Q: The target is a GNAT family N-acetyltransferase from Paenibacillaceae: MNVTDLVRHARLVQVTRETLPEVHAMWLEAADWMKSQGINQWIASQLTLEAVDYCYSIGYMFIAKSDGESIGTFFLVKAEPDLWGDEGNQADCAYLHRLVVKRAYAGLGLGYRLLDLAAERLREQNLQVFRLDCMADSPKLNELYRKAGFTFRRRVDGDGWSANLYEKPLN

The starting minibinder has 64 residues: MKRARRFYLDAHARVFARGTAGRFFDLARQAARFFRENGDREMEQISLSEAETGLFDFSLLDRY

Folding the sequences together gives this model.
């Protein structure tokens, strides 16, 4: 299977309780890779199956598949007041978290493809705004979101962390 | 104080499950200070444990 077909054939499959361990494994791979790169965004000991199950219970969790192969995952919620404040409760918004492309498929533009698939799903639900965030000190993620058409809104700082908040109109 | 406990436990769960590690630690330290200043020793100790270990006990959501 060539790279163009891999990207083009990617589709979302909604996660079930039976596939939660697969999501968990992808989270752990991403955390291990980030650690190897000096990126302290995720700590593997915090990425428990219980945390995956919690996300499943409060939002919409997906695996991206291409020709029978799982290539990545992400998680969507419709409210994010913890980081966005009152704006995080606005109707017609969705928030993406835990975006992962498996290391075997890295460097092929699949991050952009997964964001497009997410946007398509959100348009089908008549949502108007697609939001996400990343560490302010992550040049690669900030570049990904800007090139994917997201607009920077603001930076939020805390003790030992920071986040850049992004949004993109869906219509 | 019950409402404050629930508010922080809900936020801790969300940040633990979908936030960055740094944000979780910051939230845990903030909660520990808040509960200390308000005389809630139980929640202070829970929050300090979260700040030390980086772990959240999801069973707490059923307790409060």
């Amino acid at each position: 299977m060539n790279v163009t077909d891999l990207v083009r054939h990617a589709r979302l499959v909604q996660v079930t309780r039976e596939t939660l361990p697969e999501v968990h494994a992808m989270w752990l791979e991403a955390a291990d890779w980030m650690k190897s790169q000096g990126i302290n965004q995720w700590i593997a000991s915090q990425l428990t199956l219980e945390a995956v199950d919690y996300c499943y219970s409060i939002g919409y969790m997906f695996i991206a598949k291409s020709d029978g192969e799982s290539i990545g995952t992400f998680f969507l919620v419709k409210a994010e007041p913890d980081l966005w404040g009152d704006e995080g409760n606005q109707a017609d918004c969705a928030y993406l978290h835990r975006l992962v492309v498996k290391r075997a498929y890295a460097g092929l533009g699949l991050g952009y493809r997964l964001l497009d698939l997410a946007a398509e799903r959100l348009r089908e639900q008549n949502l108007q705004v697609f939001r996400l965030d990343c560490m302010a000190d992550s040049p690669k993620l900030n570049e990904l979101y800007r090139k994917a058409g997201f607009t920077f809104r603001r930076r939020v700082d805390g003790d030992g962390w920071s986040a850049n908040l992004y949004e993109k109109p869906l219509n | 104080m019950k409402r404050a406990r629930r508010f922080y436990l809900d936020a801790h769960a969300r940040v633990f499950a979908r936030g960055t590690a740094g944000r979780f630690f910051d939230l845990a330290r903030q909660a520990a200070r808040f509960f200390r200043e308000n005389g809630d020793r139980e929640m202070e100790q829970i929050s300090l444990s979260e700040a030390e270990t980086g772990l959240f006990d999801f069973s707490l959501l059923d307790r409060y």

Where does it sit?

A: Against a helical stretch of the target from Gln46 to Ile58, strand residues such as Phe75, His97 and Trp161, and loops carrying Gln41, Asp82 and Asp159. Every structure here is a prediction, and every effect comes from comparing modelled interfaces, with nothing measured.

Q: The binder's Arg14, in helix 1, packs against and forms a salt bridge with the target's Asp82. What does p.Arg14Tyr do?

A: Predicted affinity is essentially unchanged, so the starting design remains the current lead. The tyrosine lies against the target's Tyr54 and Ile58, perhaps making up for the lost charge pair.

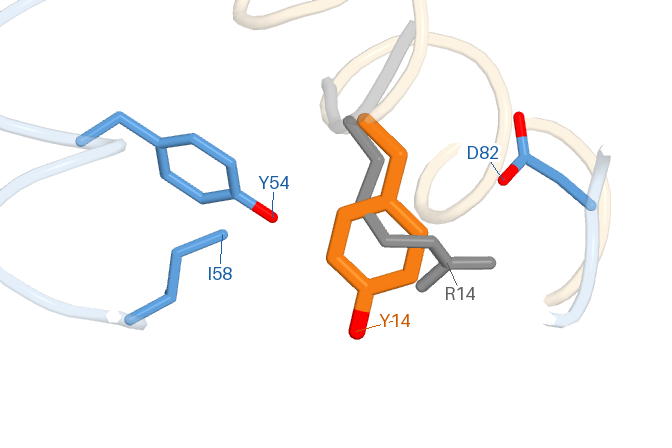
Close-up of p.Arg14Tyr with target Tyr54, Ile58 and Asp82, showing the old side chain in gray, the new in orange and target residues in blue. Throughout, dashed lines are the polar contacts of just the one model drawn; the discussion ignores those that don't recur across predictions.

Q: Gly22, in binder helix 2, only grazes the target's Asp159, Gly160 and Trp161. And p.Gly22Ala?

A: It is predicted to stabilize the complex, and this design becomes the current lead. The added methyl meets the target's Trp161, and alanine may also steady the helix.

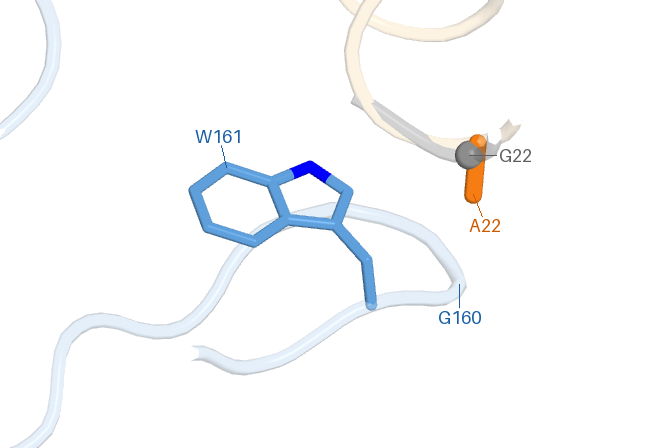
Close-up of p.Gly22Ala with target Gly160 and Trp161.

Q: The binder's Phe24 brushes the target's Gln46, while Phe58, in helix 4, rests on target Glu50, Ala51 and Tyr54. What about p.Phe24Gln with p.Phe58Met?

A: Affinity is expected to fall sharply. The glutamine packs against target Gln46, but the methionine loses Ala51. Giving up two aromatic rings could cost packing both inside the binder and at the interface, though neither mutation can be blamed individually.

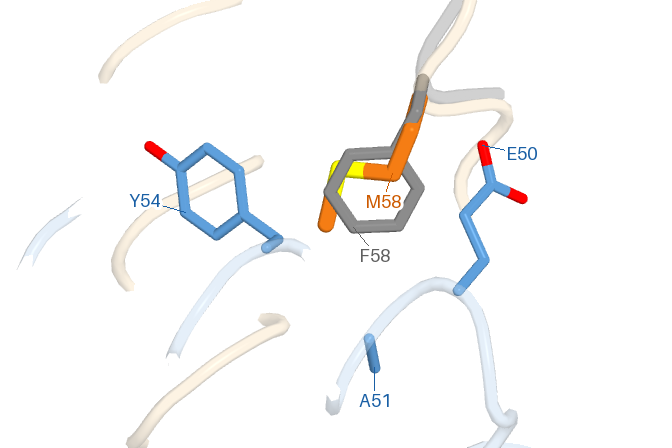
Close-up of p.Phe58Met with target Glu50, Ala51 and Tyr54.

Q: What if that same ring gains a hydroxyl, through p.Phe58Tyr alone?

A: This is predicted to destabilize the complex. Tyrosine touches the same three target residues, so the contacts offer no explanation; the hydroxyl may be awkward to bury.

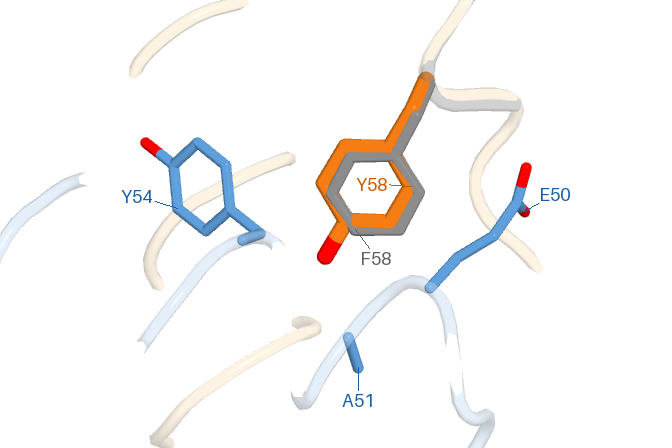
Close-up of p.Phe58Tyr with target Glu50, Ala51 and Tyr54.

Q: Binder Ala21 makes a backbone-to-backbone hydrogen bond with target Gln41 and leans on Ile43. How does p.Ala21Gly fare?

A: No real change in affinity is expected, and the current lead stays. The Ile43 contact goes while the hydrogen bond survives, suggesting that the methyl contributes little.

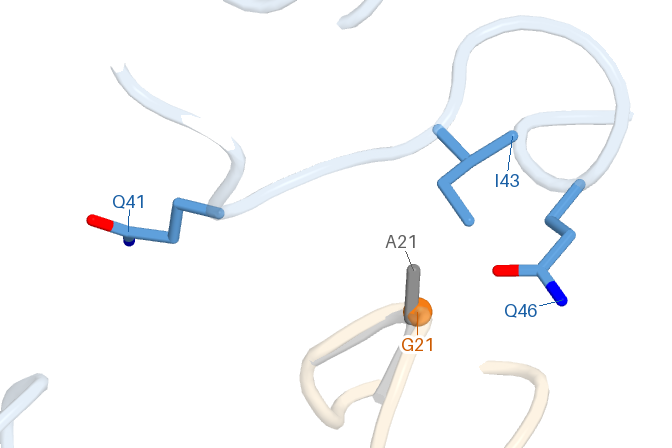
Close-up of p.Ala21Gly with target Gln41, Ile43 and Gln46.

Q: Back at binder Phe58, on the target's Glu50, Ala51 and Tyr54, what comes of p.Phe58Leu?

A: The mutation is expected to reduce affinity. Like methionine, leucine misses the target's Ala51. A flat, wholly nonpolar ring seems to cover this helix best.

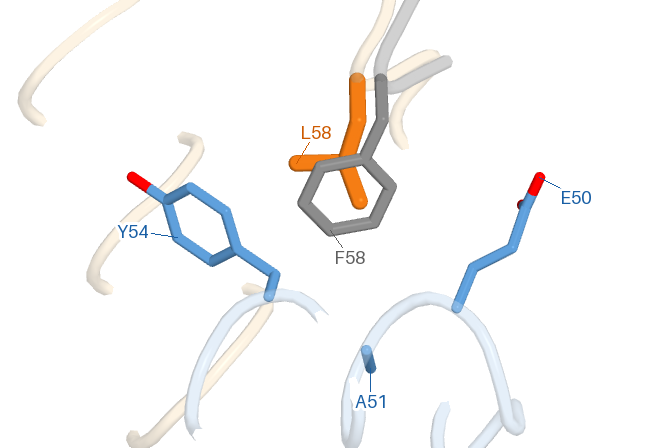
Close-up of p.Phe58Leu with target Glu50, Ala51 and Tyr54.

Q: Binder Ala17 nestles against target Ala51 and Tyr54, its backbone hydrogen-bonded to Arg98. What about p.Ala17Met?

A: It is predicted to destabilize the complex severely. Methionine keeps the hydrogen bond but trades target Ala51 for Cys55, and binder Gly19 loses its own backbone bond to target Arg98. The longer side chain probably nudges helix 1 out of place.

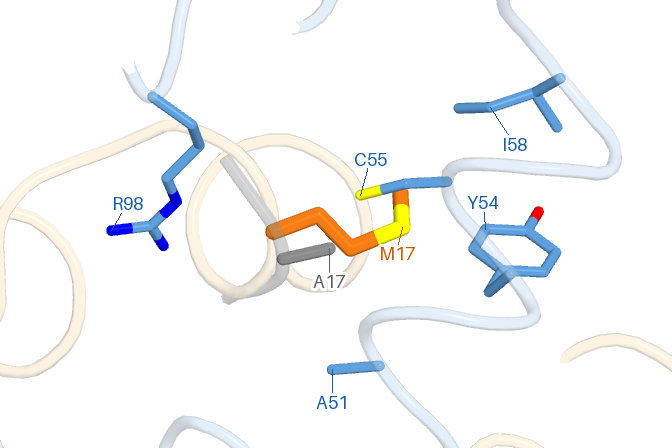
Close-up of p.Ala17Met with target Ala51, Tyr54, Cys55 and Arg98.

Q: Binder Arg18 packs against the target's Phe75, Glu80 and His97, with salt bridges to Glu80 and Asp82. And p.Arg18Lys?

A: Predicted stability hardly moves, and the mutation is not kept. Lysine preserves both salt bridges and the Phe75 and His97 contacts, so arginine's particular head group appears unnecessary.

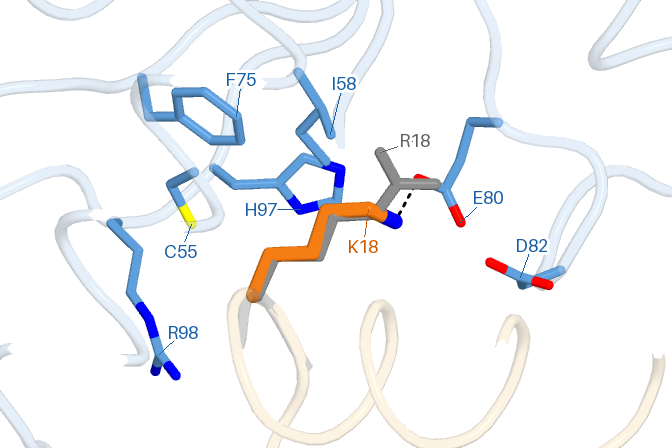
Close-up of p.Arg18Lys with target Phe75, Glu80, Asp82 and His97.

Q: Binder Phe16 lies on target Gln46 and Ala51, and binder Arg29 pairs with target Asp159. What happens with p.Phe16His plus p.Arg29Lys?

A: Together they are expected to reduce affinity. Histidine keeps Gln46 and gains a backbone bond to target Arg98 but loses Ala51, while lysine finds no lasting partner. Poorer nonpolar packing, the missing salt bridge or both could be responsible.

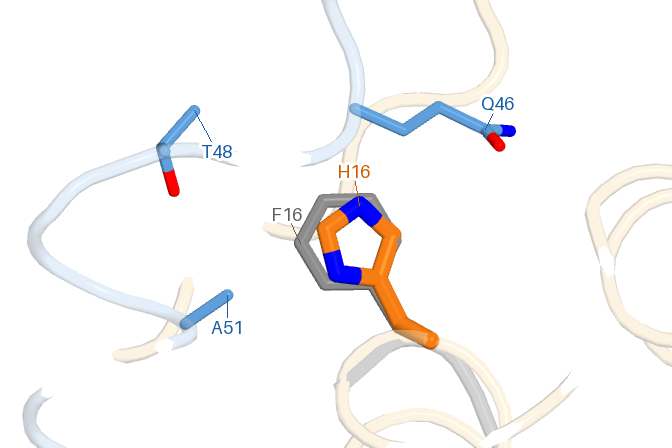
Close-up of p.Phe16His with target Gln46, Thr48 and Ala51.

Q: Binder Arg14 pairs with target Asp82, and Arg18 with both Glu80 and Asp82. What about p.Arg14Lys with p.Arg18Ala?

A: The complex is predicted to be about as stable, leaving the current lead in place. Alanine still touches target Phe75 and His97. The lysine takes over Glu80 and binder Arg23 picks up Asp82, so other positive groups can apparently serve this acidic loop.

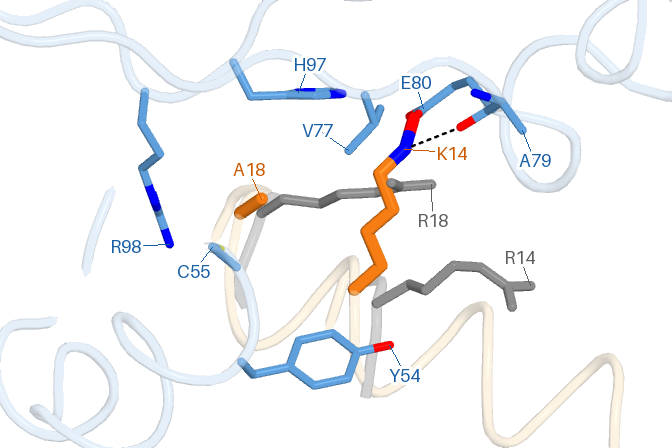
Close-up of p.Arg14Lys and p.Arg18Ala with target Val77, Ala79, Glu80 and His97.

Q: Binder Ala22 touches target Trp161, whereas the binder's own Glu50, in helix 3, has no stable target contact. How do p.Ala22Pro and p.Glu50Leu fare together?

A: They are expected to enhance affinity, and both enter the current lead. Proline still meets Trp161, and leucine makes no steady contact. Proline might stiffen the first turn of helix 2, or leucine might help the fold; their contributions cannot be separated.

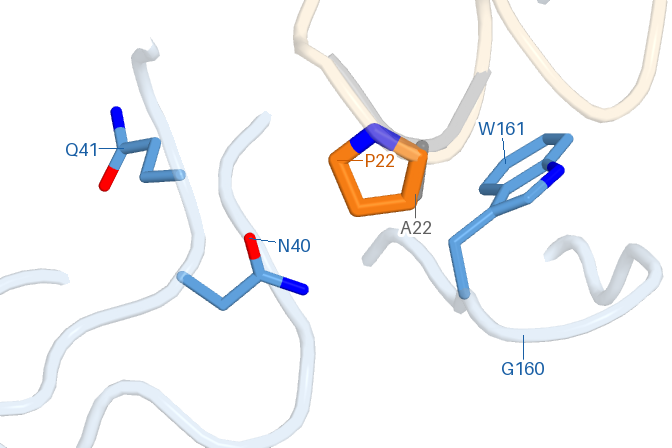
Close-up of p.Ala22Pro with target Asn40, Gln41, Gly160 and Trp161.

Q: Binder Phe16 now has a backbone bond to target Arg98, besides touching Gln46 and Ala51. What does p.Phe16Leu do?

A: It is predicted to be roughly neutral and is not carried forward. Leucine retains all three contacts, so a nonpolar side chain seems sufficient without a ring.

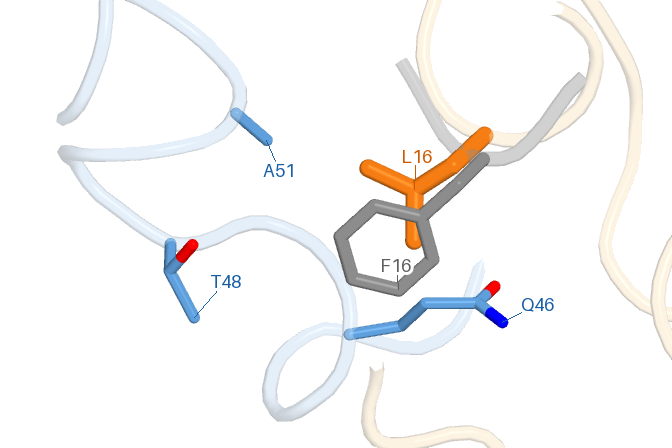
Close-up of p.Phe16Leu with target Gln46, Thr48 and Ala51.

Q: And p.Pro22Val, where the binder's proline rests on target Trp161?

A: A large drop in affinity is expected. The design has no reliable predicted pose, so its contacts cannot be read. Valine's branching may suit this helix start poorly compared with glycine, alanine or proline.

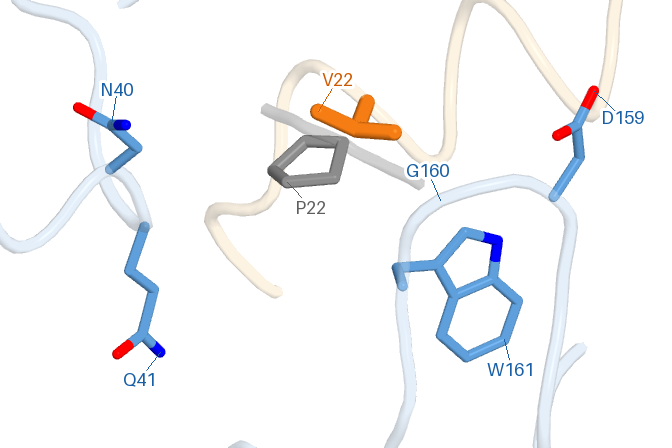
Close-up of p.Pro22Val with target Asn40, Gln41, Asp159, Gly160 and Trp161.

Q: Binder Ala17 now touches target Tyr54 and still bonds to Arg98. What about p.Ala17Tyr?

A: This is predicted to strongly destabilize the complex. The ring keeps those contacts and adds target Cys55, Ile58 and Phe75. As with methionine, the bulk probably crowds a tight spot: more contacts need not mean a better fit.

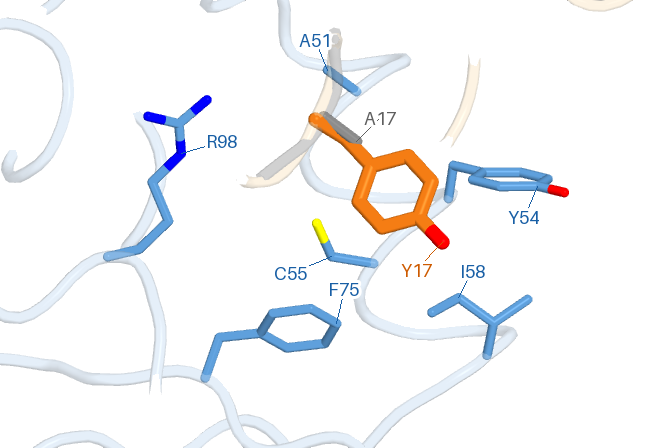
Close-up of p.Ala17Tyr with target Tyr54, Cys55, Ile58, Phe75 and Arg98.

Q: Binder Arg18 sits against target Phe75 and His97, with a backbone bond to His97 and salt bridges to Glu80 and Asp82. What follows from p.Arg18Tyr?

A: Affinity is expected to rise, making this design the current lead. Tyrosine gives up those polar links and packs against target Cys55, Ile58, Phe75 and His97. Position 18 apparently has room to fill this largely nonpolar pocket, which seems worth more than the charge pairs.

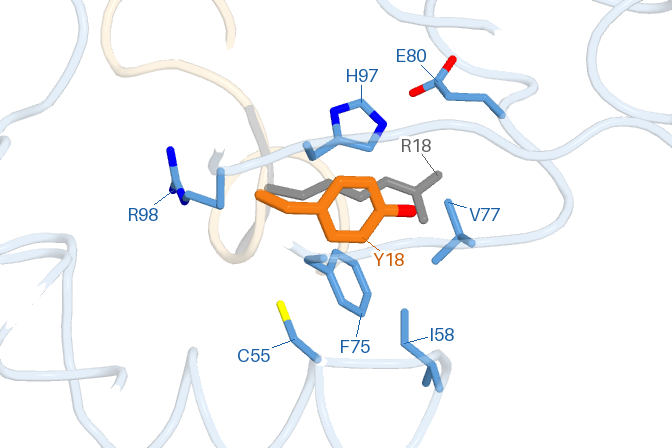
Close-up of p.Arg18Tyr with target Cys55, Ile58, Phe75 and His97.

Q: Binder Asp26 packs against target Asp159 and Trp161 and hydrogen-bonds to Trp161 and the Asp159 backbone, though the two negative charges lie close. And p.Asp26Leu?

A: The complex is predicted to be greatly destabilized. Leucine holds no steady contact, and binder Arg29 loses its salt bridge to target Asp159. The hydrogen bonds likely anchor helix 2 and outweigh any repulsion.

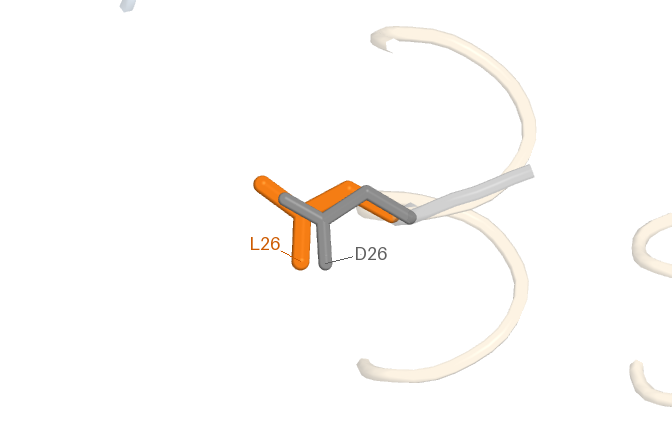
Close-up of p.Asp26Leu, with the earlier binder overlaid on the new pose.

Q: Which design is best overall?

A: The one carrying p.Arg18Tyr, p.Gly22Pro and p.Glu50Leu, confidently modelled and predicted to be a far more stable complex than the start: MKRARRFYLDAHARVFAYGTAPRFFDLARQAARFFRENGDREMEQISLSLAETGLFDFSLLDRY

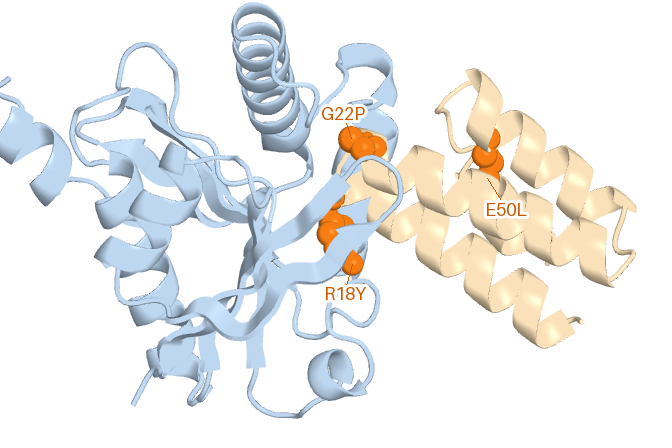
The whole final complex, with the target pale blue, the binder pale orange and side chains that differ from the start as orange spheres.

Q: What does this target want from a binder?

A: The predictions favor tyrosine at binder position 18, in the pocket by target Phe75, beside a small alanine at 17 and a nonpolar residue at 16. They favor proline or alanine at 22 and a hydrogen-bonding aspartate at 26, both by target Trp161, and phenylalanine at 58 against the target's Tyr54 helix. Backbone bonds to target Gln41 and Arg98 persist in the best design, while the side chains at binder 14 and 21 look more forgiving. The changes to avoid are bulk at 17, valine at 22, leucine at 26, and tyrosine or leucine at 58.